# Substitutions in a minibinder against a CCD97-like protein

The target was a CCD97-like C-terminal domain-containing protein from Mesangiospermae.

Target sequence: MDATSSVSMESIMERLSHLENLYFPRAQQPSALLPSQRKSILRDLYSRNVPVFLERYGSLLTLEELKEFDTLSDDYEINWHLNHLRSLINPTSEDLKSRSAKVKNRRRAFMDRLMFDGKFFSEESMRDREPYLHHEFVGKFQDQSGRQMSRPGERWSETLLRRAEEAELVEKIRREQQRLGVDEREWVGNERQEEEQEEEEEEEEEEEEDDDEDGKQVNNDKGSLVNERSMGGTSLSAEEMQDRMEQFTHVMQQKFLAGEDDEHFNYSSIDDDVTLDDHWMREATYDAEEKYFADV

Starting binder: MEEFLRRFFEEALSSGDDDDPFFNDMIIRYYMQFRRIEYRFRWDLENGDGDGDELEREFERELAELASRLFRFLRKFREYRRRRR

The two are predicted to dock like this:
């Protein structure tokens, strides 16, 4: 009277047939309304194609129920499914590291697609997500004169919208500069204060020259004061600007891979997308070939 | 193409160990890629809203791409073994 706890394939089919929302292909749904009908479909699938049965329903099986498939483990595909399913239920530390690696690899595969699309990682899009980082790597070395002026072909309402959007970005940058303890004189938008200080220094210098009173000509001797207030930020070459942009892009790529763009991107849509693993299966296969044949 | 690959993998996997464990491992890797293509196609046929002719064309394209990679591997492996003899 003590052998009543064993799991059998029939008990598995019986339990699955009574589950709510059990998946059935659309063609079978009209004939899968009753538990007895569902059980018949499940039994038929098991008899014809155990690998497909495990792919569809294996995640619903317990460790005890998975043991009933061990007699079939000589089949490489069935054994693969059983090992995979067991690792989902009782992951080892190696399994957990593998899971984290899979998520990161799925993100890399999708990021490559986003890079080719050219929208999510455009300079404008990255700036909108991280205005301060853009400012630090790129924006403070760019020409800012055009941000305030009407552009050719731009309507008045478009100019106002653009200026409002830029003011919002400036405010985000200033908040981050404040949080990081940046000197207020270097905050974006404080250029007027620096310009006023430079003008005061020039006035003091001119007053000292007036004490000479020897009638020096005012022509070009003082004109050299006009243009030398700007400093090295405008001296970056095209190569240096490209390098700065690449550094910014790399930082933004690392933020994406780390999952830090969740305000702008739904990671659950890709972290669970097994089709992104196809890329890595192909790459891992190619890498193994290259390694093996390289030793020749 | 599907019938050729299926027969190839049935023979390769059922014959057991080859004389090179690396070859057996690579065959399993290509087989799993083949099965994922099949599972995706079957899923789309059974549950998708797609045109069946379009789904079959995509399936055949994916199989042709896999077969191309498999044949390249087999050719390299044969050359590798000849050089080591």
């Amino acid at each position: 009277m003590d052998a009543t706890s064993s799991v059998s394939m029939e008990s598995i089919m019986e339990r699955l047939s009574h589950l709510e929302n059990l998946y059935f292909p659309r063609a079978q749904q009209p004939s899968a309304l009753l538990p007895s009908q569902r059980k018949s479909i499940l039994r038929d699938l098991y008899s014809r194609n155990v690998p497909v049965f495990l792919e569809r329903y294996g995640s619903l099986l317990t460790l005890e129920e998975l043991k009933e498939f061990d007699t079939l483990s000589d089949d490489y595909e069935i054994n693969w499914h059983l090992n995979h399913l067991r690792s989902l239920i009782n992951p080892t530390s190696e399994d957990l590291k593998s899971r984290s690696a899979k998520v990161k690899n799925r993100r890399r595969a999708f990021m490559d697609r986003l890079m080719f699309d050219g929208k999510f990682f455009s300079e404008e899009s990255m700036r909108d997500r991280e205005p301060y980082l853009h400012h630090e790597f790129v924006g403070k070395f760019q020409d800012q004169s055009g941000r305030q002026m009407s552009r050719p072909g731009e309507r008045w309402s478009e100019t106002l919208l653009r200026r409002a959007e830029e003011a919002e970005l400036v405010e985000k940058i200033r908040r981050e500069q404040q949080r990081l303890g940046v000197d207020e004189r270097e905050w974006v938008g404080n250029e007027r204060q620096e310009e006023e200080q430079e003008e005061e220094e020039e006035e003091e210098e001119e007053e000292e020259e007036d004490d000479d009173e020897d009638g020096k000509q005012v022509n070009n001797d003082k004109g050299s004061l006009v243009n030398e207030r700007s400093m090295g930020g405008t001296s970056l070459s095209a190569e240096e600007m490209q390098d700065r942009m690449e550094q910014f892009t790399h930082v933004m790529q690392q933020k994406f891979l780390a999952g830090e763009d969740d305000e702008h991107f739904n990671y659950s849509s890709i972290d669970d997308d097994v089709t992104l693993d196809d890329h890595w299966m192909r790459e891992a296969t190619y890498d193994a070939e290259e390694k093996y044949f390289a030793d020749v | 193409m599907e019938e050729f690959l299926r027969r190839f993998f049935e023979e390769a996997l059922s014959s057991g160990d080859d004389d090179d464990p690396f070859f057996n491992d690579m065959i399993i890797r290509y087989y799993m890629q083949f099965r994922r293509i099949e599972y995706r196609f079957r899923w789309d046929l059974e549950n998708g809203d797609g045109d069946g002719d379009e789904l079959e064309r995509e399936f055949e394209r994916e199989l042709a791409e896999l077969a191309s990679r498999l044949f390249r591997f087999l050719r390299k492996f044969r050359e590798y073994r000849r050089r080591r003899r």

Every structure and binding effect here is a computed estimate, not a measurement.

## I28V/Y30V

The I28V/Y30V mutant was predicted to engage the target far less strongly than the starting design, which remained the current lead. On binder helix 2, I28 had rested against target Y76, while Y30 had touched target T285 and hydrogen-bonded to target E289. The mutant could not be placed reliably. Valine is shorter than both residues and lacks tyrosine's hydroxyl, so either substitution could have been responsible.

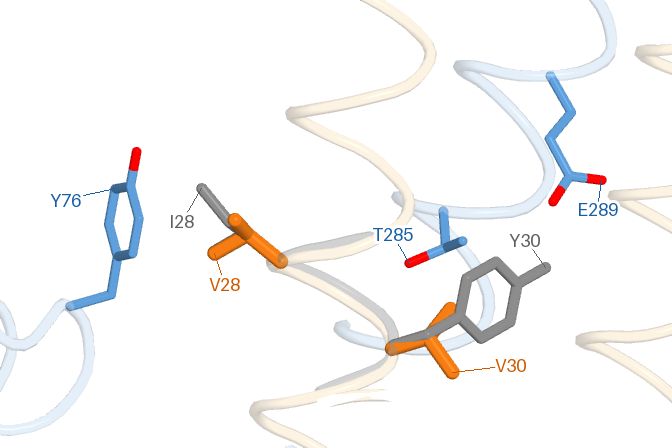
I28V/Y30V laid onto the earlier pose, with old side chains in gray, new ones in orange, and target Y76, T285 and E289 in blue. In every panel, a dashed line is a polar contact in that particular model; the discussion ignores those that don't recur across predictions.

## F77E

Introducing F77E gave a decline in predicted binding, and it was dropped. Binder F77, on helix 3, had packed against target F293, and the mutant had no dependable binding geometry. A short, charged glutamate was probably a poor partner for that aromatic ring.

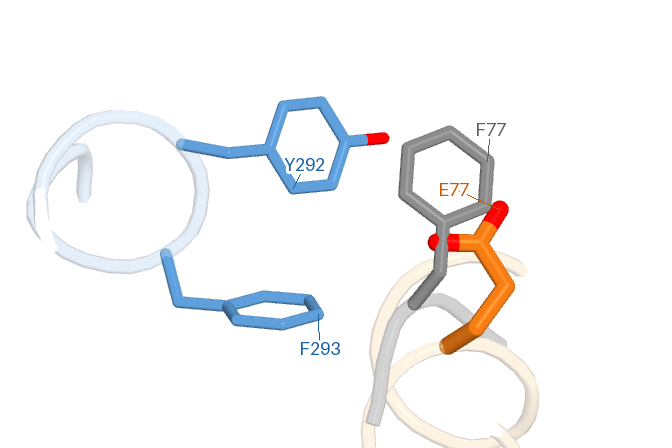
F77E with target Y292 and F293.

## N47D

Putting N47D into the binder raised its predicted affinity, making this mutant the current lead. Binder N47, on helix 2, had hydrogen-bonded to target Y23. Aspartate kept that bond, settled against target Y23 and P25, and added a hydrogen bond to the backbone of target R26. A carboxylate is a good acceptor for a backbone NH, which may explain the gain from a side chain of nearly the same size. Elsewhere, binder R29, Y39 and W43 picked up packing with target T285, H81 and P25, respectively.

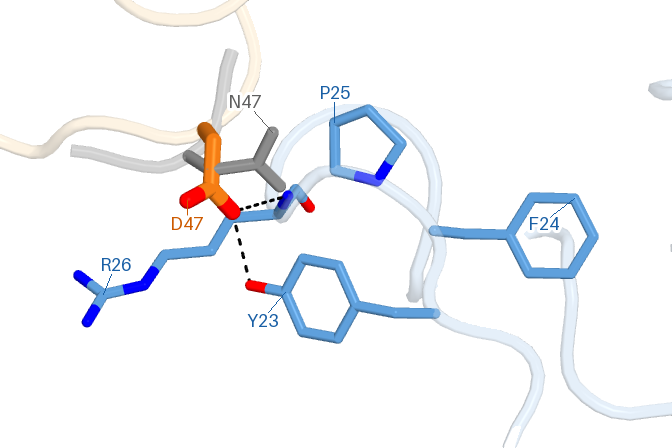
N47D with target Y23, F24, P25 and R26.

## F77R

F77R versus the current lead came out about equivalent in the prediction, and it was not kept. In the lead, binder F77 lay against target Y292 and F293. Arginine preserved that packing and hydrogen-bonded to Y292, while neighbouring contacts showed both gains and losses. Its long chain and flat guanidinium can lie along aromatic rings, plausibly why it was tolerated where glutamate was not.

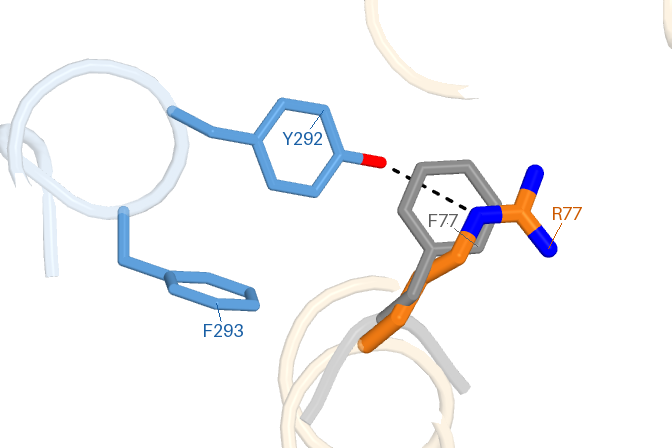
F77R beside target Y292 and F293.

## Q33Y

Judged against the current lead, the Q33Y mutant's modelled hold was far looser. Binder Q33, midway along helix 2, had fitted against target M281 and R282 and hydrogen-bonded to target T285. No trustworthy pose emerged with tyrosine. Its rigid ring may have been too bulky here, or unable to reproduce the amide's hydrogen bond. Glutamine stayed.

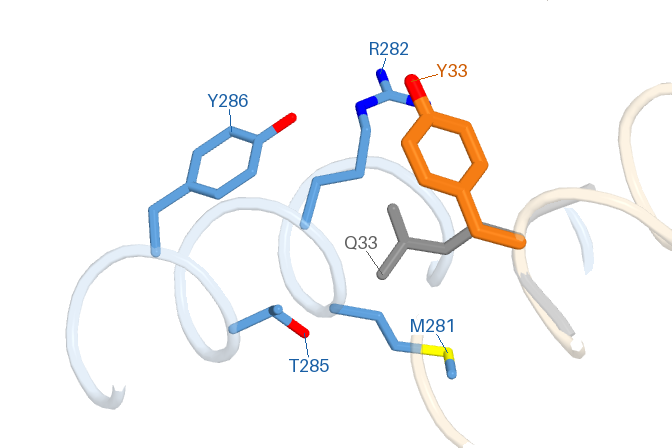
Q33Y with target M281, R282, T285 and Y286.

## R35S

What R35S did, basically, was sharply reduce predicted binding, so the lead was unchanged. Binder R35, on helix 2, had lain against target E77 and formed a salt bridge with it. The mutant's placement was uncertain, but serine has neither the reach nor the charge for that pairing, which likely accounted for the loss.

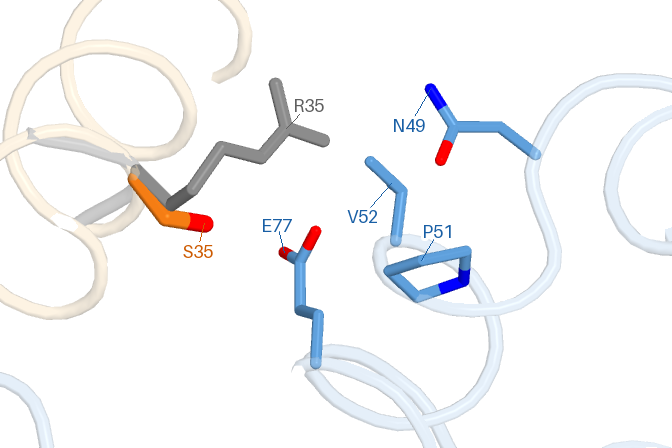
R35S laid onto the earlier pose, with target N49, P51, V52 and E77.

## M26K

The M26K mutant was computed to engage the target less strongly than the current lead and was set aside. Binder M26, on helix 2, had nestled against target T285 and E289. Lysine might look like a natural partner for that glutamate, yet it gave no convincing complex. This spot probably suited uncharged packing, since partly burying a charge means stripping away its water.

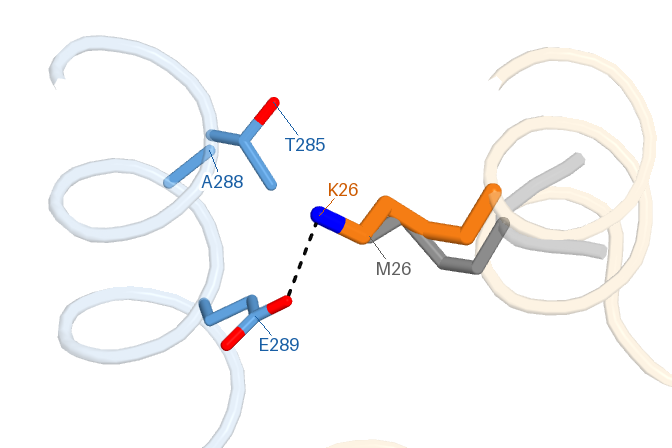
M26K with target T285, A288 and E289.

## R29T/Y31R

Introducing R29T/Y31R brought a steep decline in predicted binding, and neither was kept. On binder helix 2, R29 had hydrogen-bonded to the backbone of target A284 and touched target T285. Binder Y31 had packed against and hydrogen-bonded to target E77. Threonine may have been too short, and arginine a poor geometric match for tyrosine, but with both changed and no reliable pose, the blame could not be divided.

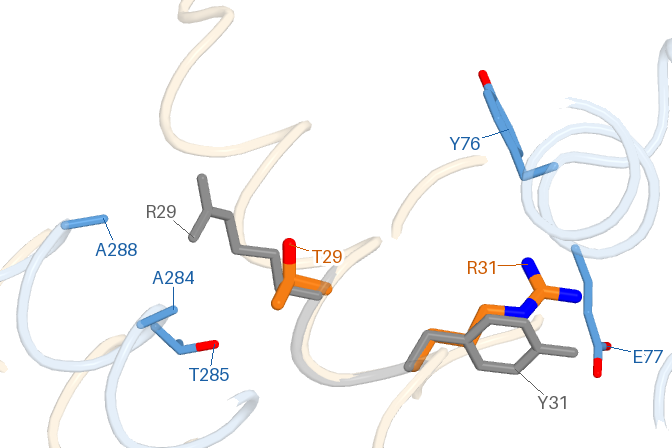
R29T/Y31R laid onto the earlier pose, with target Y76, E77, A284, T285 and A288.

## Y39K

Putting Y39K into the binder greatly lowered its expected affinity, and the lead stood. Binder Y39, on helix 2, had packed against target P51, V52, E55 and H81 while hydrogen-bonding to target E77 and H81. The lysine mutant could not be positioned with confidence. Despite the nearby acids, a flexible cation apparently could not replace a broad ring tipped with a hydroxyl.

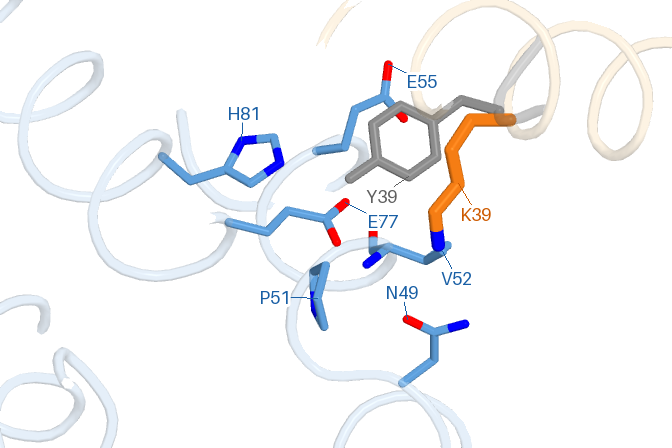
Y39K laid onto the earlier pose, with target P51, V52, E55, E77 and H81.

## R84L

R84L versus the current lead was roughly a tie in predicted binding, and it was not carried forward. Binder position 84, at the end of helix 3, made no persistent target contact as either arginine or leucine, which presumably explained the indifference.

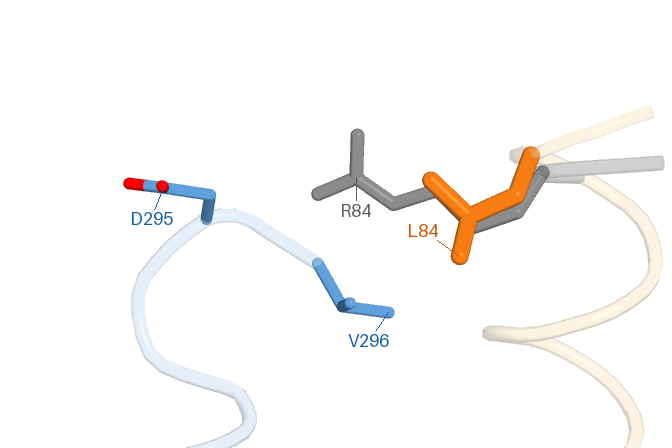
R84L with target D295 and V296.

## I28R/D49E

Judged against the current lead, the I28R/D49E mutant's predicted hold was firmer, and both substitutions joined N47D. Binder R28 leaned on target Y76 as isoleucine had, and binder M32 now reached that ring too. In a binder loop, D49 had formed a salt bridge with target R26, whereas E49 found no steady partner. Better packing around target Y76, perhaps with a cation–π contribution, could have outweighed that loss, but neither substitution was tested alone.

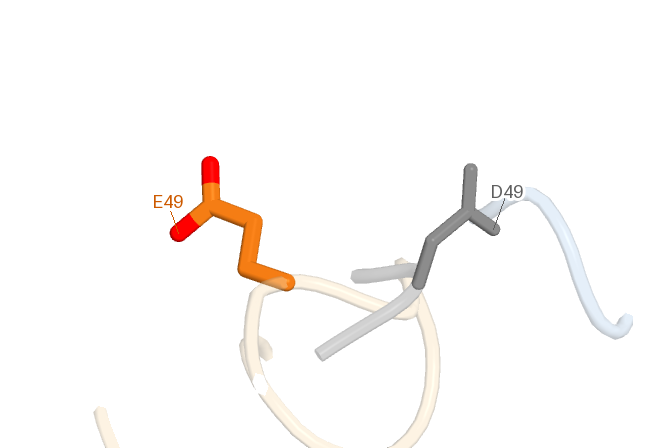
D49E with the old binder laid onto the new pose and no target residue near enough to draw.

## F22M/Y39F

What F22M/Y39F did was cut modelled binding severely, so both were discarded. Binder F39 still packed against target V52 and E55 and also met P51, but it lost tyrosine's hydrogen bonds to target E77 and H81, along with the packing on H81. Early in binder helix 2, F22 had touched target A288 and Y292; methionine touched Y292 and F293 instead, and binder F77 lost contact with target F293. The missing hydroxyl was a plausible cause, though the reshuffled aromatic patch could also have mattered.

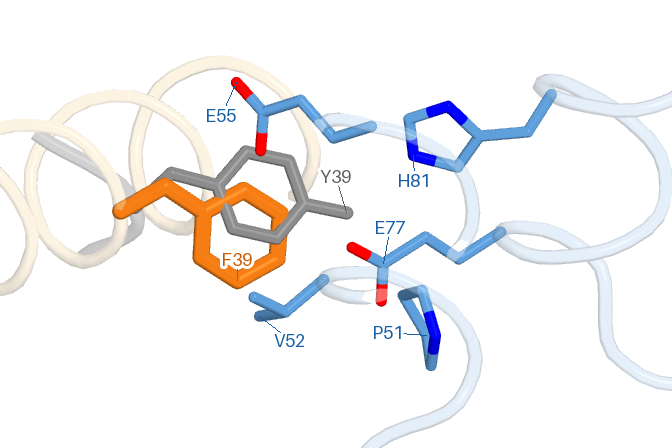
Y39F with target P51, V52, E55, E77 and H81.

## Y39L/K76A

The Y39L/K76A mutant was predicted to engage the target less strongly than the current lead, which stayed in place. Binder L39 retained packing with target V52 and E55 but no longer reached target E77 or H81. On binder helix 3, K76A kept contact with target F293 and gave up a salt bridge to target E290. Both substitutions removed polar interactions, so either may have contributed, and a new salt bridge from binder R36 to target E55 evidently did not compensate.

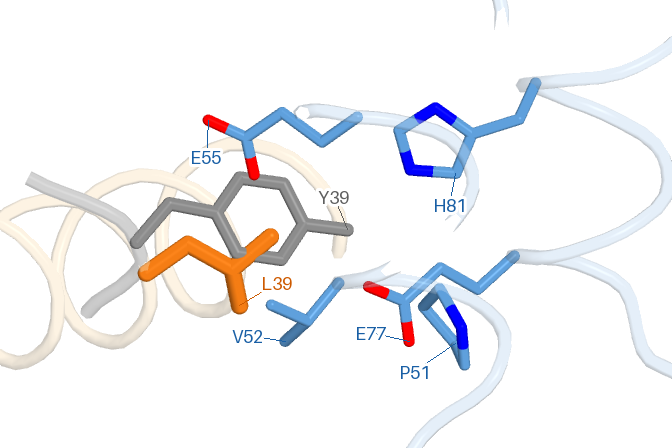
Y39L with target P51, V52, E55, E77 and H81.

## R28K/E46D

Introducing R28K/E46D produced a decline in computed binding, and the pair was dropped. Binder K28 still rested on target Y76. Further along helix 2, binder D46 kept glutamate's packing with target P25 and salt bridge to target R56, but lost its backbone-to-backbone hydrogen bonds with target R26 and A27. Nearby, binder W43 and D47 lost packing with target P25 and Y23, respectively. The shorter acid may have pulled this end of the helix out of position, although lysine's share was unknown.

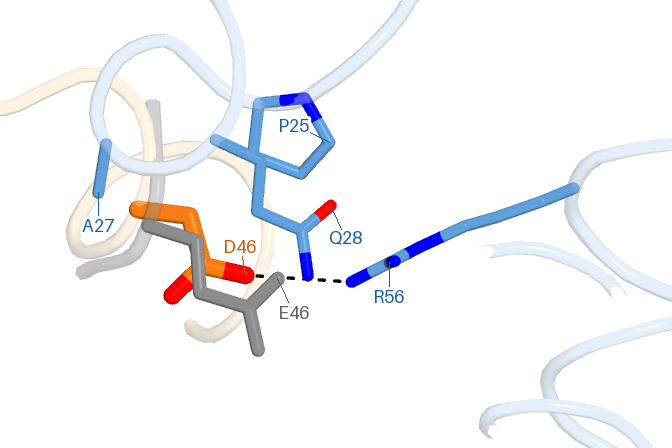
E46D with target P25, A27, Q28 and R56.

## D47Y/Y80W

Putting D47Y/Y80W into the binder lowered its predicted affinity by a wide margin, leaving the lead as it was. Binder Y47 lay against target Y23, F24 and P25 but lacked aspartate's hydrogen bonds to target Y23 and the R26 backbone. Its binder neighbours W43 and E46 also lost contacts. On helix 3, binder W80 touched target Y292, F293 and V296 just as tyrosine had. The contacts pointed toward crowding at binder position 47, without clearing the tryptophan.

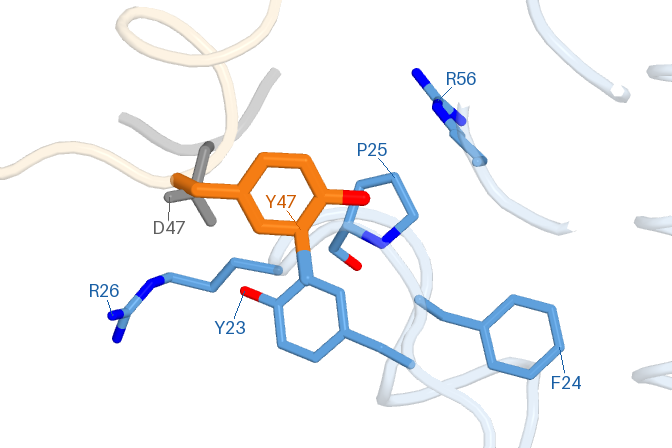
D47Y with target Y23, F24, P25, R26 and R56.

## R28E/Y30K

R28E/Y30K versus the current lead was weaker in the prediction, and neither was adopted. Binder E28 stayed against target Y76. Binder K30 replaced tyrosine's hydrogen bond to target E289 with a salt bridge but lost the packing on target T285, and binder R29 let go of the target A284 backbone. Losing the ring, placing an acid against target Y76, or both may have cost more than the salt bridge returned.

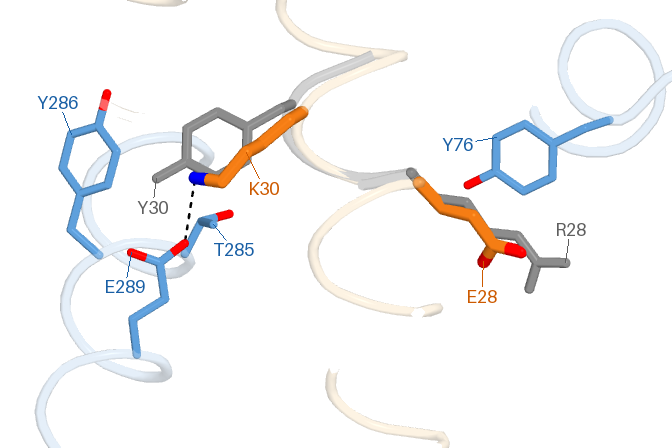
R28E/Y30K with target Y76, T285, Y286 and E289.

## R36M

Judged against the current lead, the R36M mutant's modelled hold was firmer, and it became the new lead. Binder R36, on helix 2, had hydrogen-bonded to the backbone of target V274, formed a salt bridge with target D278 and touched target M281. Methionine gave up the polar bonds and packed among target W80, V274, T275 and M281. That largely nonpolar pocket probably suited a flexible hydrophobic chain better. Binder R40 still paired with target D278 and gained a hydrogen bond to the target T275 backbone. The improvement came despite new like-charge approaches between binder R40 and target R113, and between binder E62 and target D278.

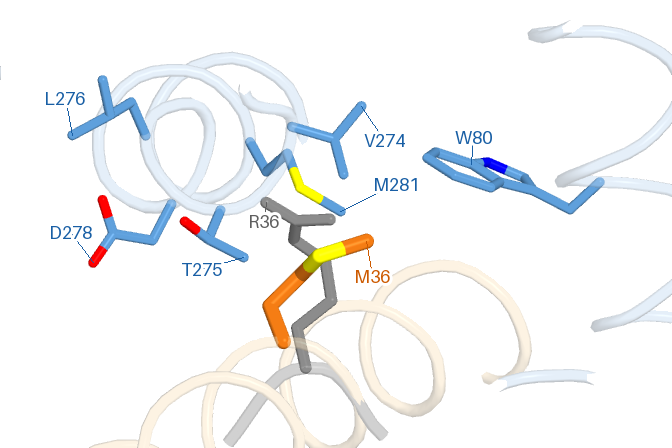
R36M with target W80, V274, T275, L276, D278 and M281.

## The resulting design

The best design overall carried I28R/R36M/N47D/D49E. It was predicted to bind far better than the start, with a confidently modelled interface in which binder E49 did form a salt bridge to target R26.

Final binder: MEEFLRRFFEEALSSGDDDDPFFNDMIRRYYMQFRMIEYRFRWDLEDGEGDGDELEREFERELAELASRLFRFLRKFREYRRRRR

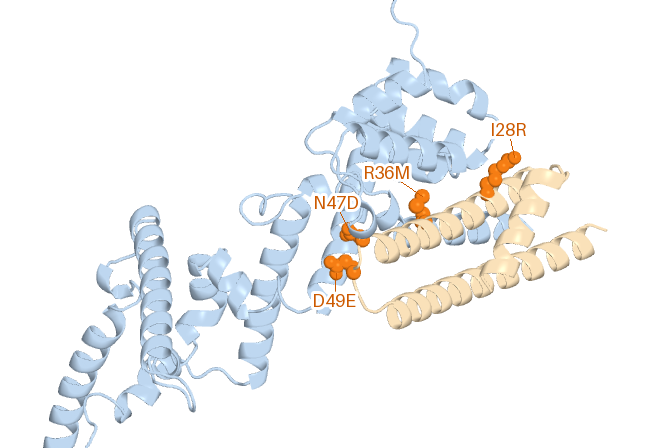
The whole final complex, with the target in pale blue, the binder in pale orange and side chains that differ from the start as orange spheres.

## What this target wants from a binder

The predictions favored an interface carried mainly by binder helix 2. Single substitutions gave the clearest evidence, supporting methionine for uncharged packing at binder positions 26 and 36, glutamine at 33 to bond with target T285, arginine at 35 to pair with target E77, tyrosine at 39 to reach target E77 and H81, and aspartate at 47 for target Y23 and the R26 backbone.

Paired substitutions suggested, less firmly, keeping binder F22, R28, R29, Y30, Y31 and E46. Binder helix 3 covered the target's Y292/F293 patch with F73, K76, F77 and Y80, and its position 77 accepted phenylalanine or arginine.

On the binder, the predictions disfavored glutamate at 77, lysine at 26 or 39, a short side chain at 35, and a bulky ring at 33 and probably 47. A nearby opposite charge on the target was not enough reason to give up good packing.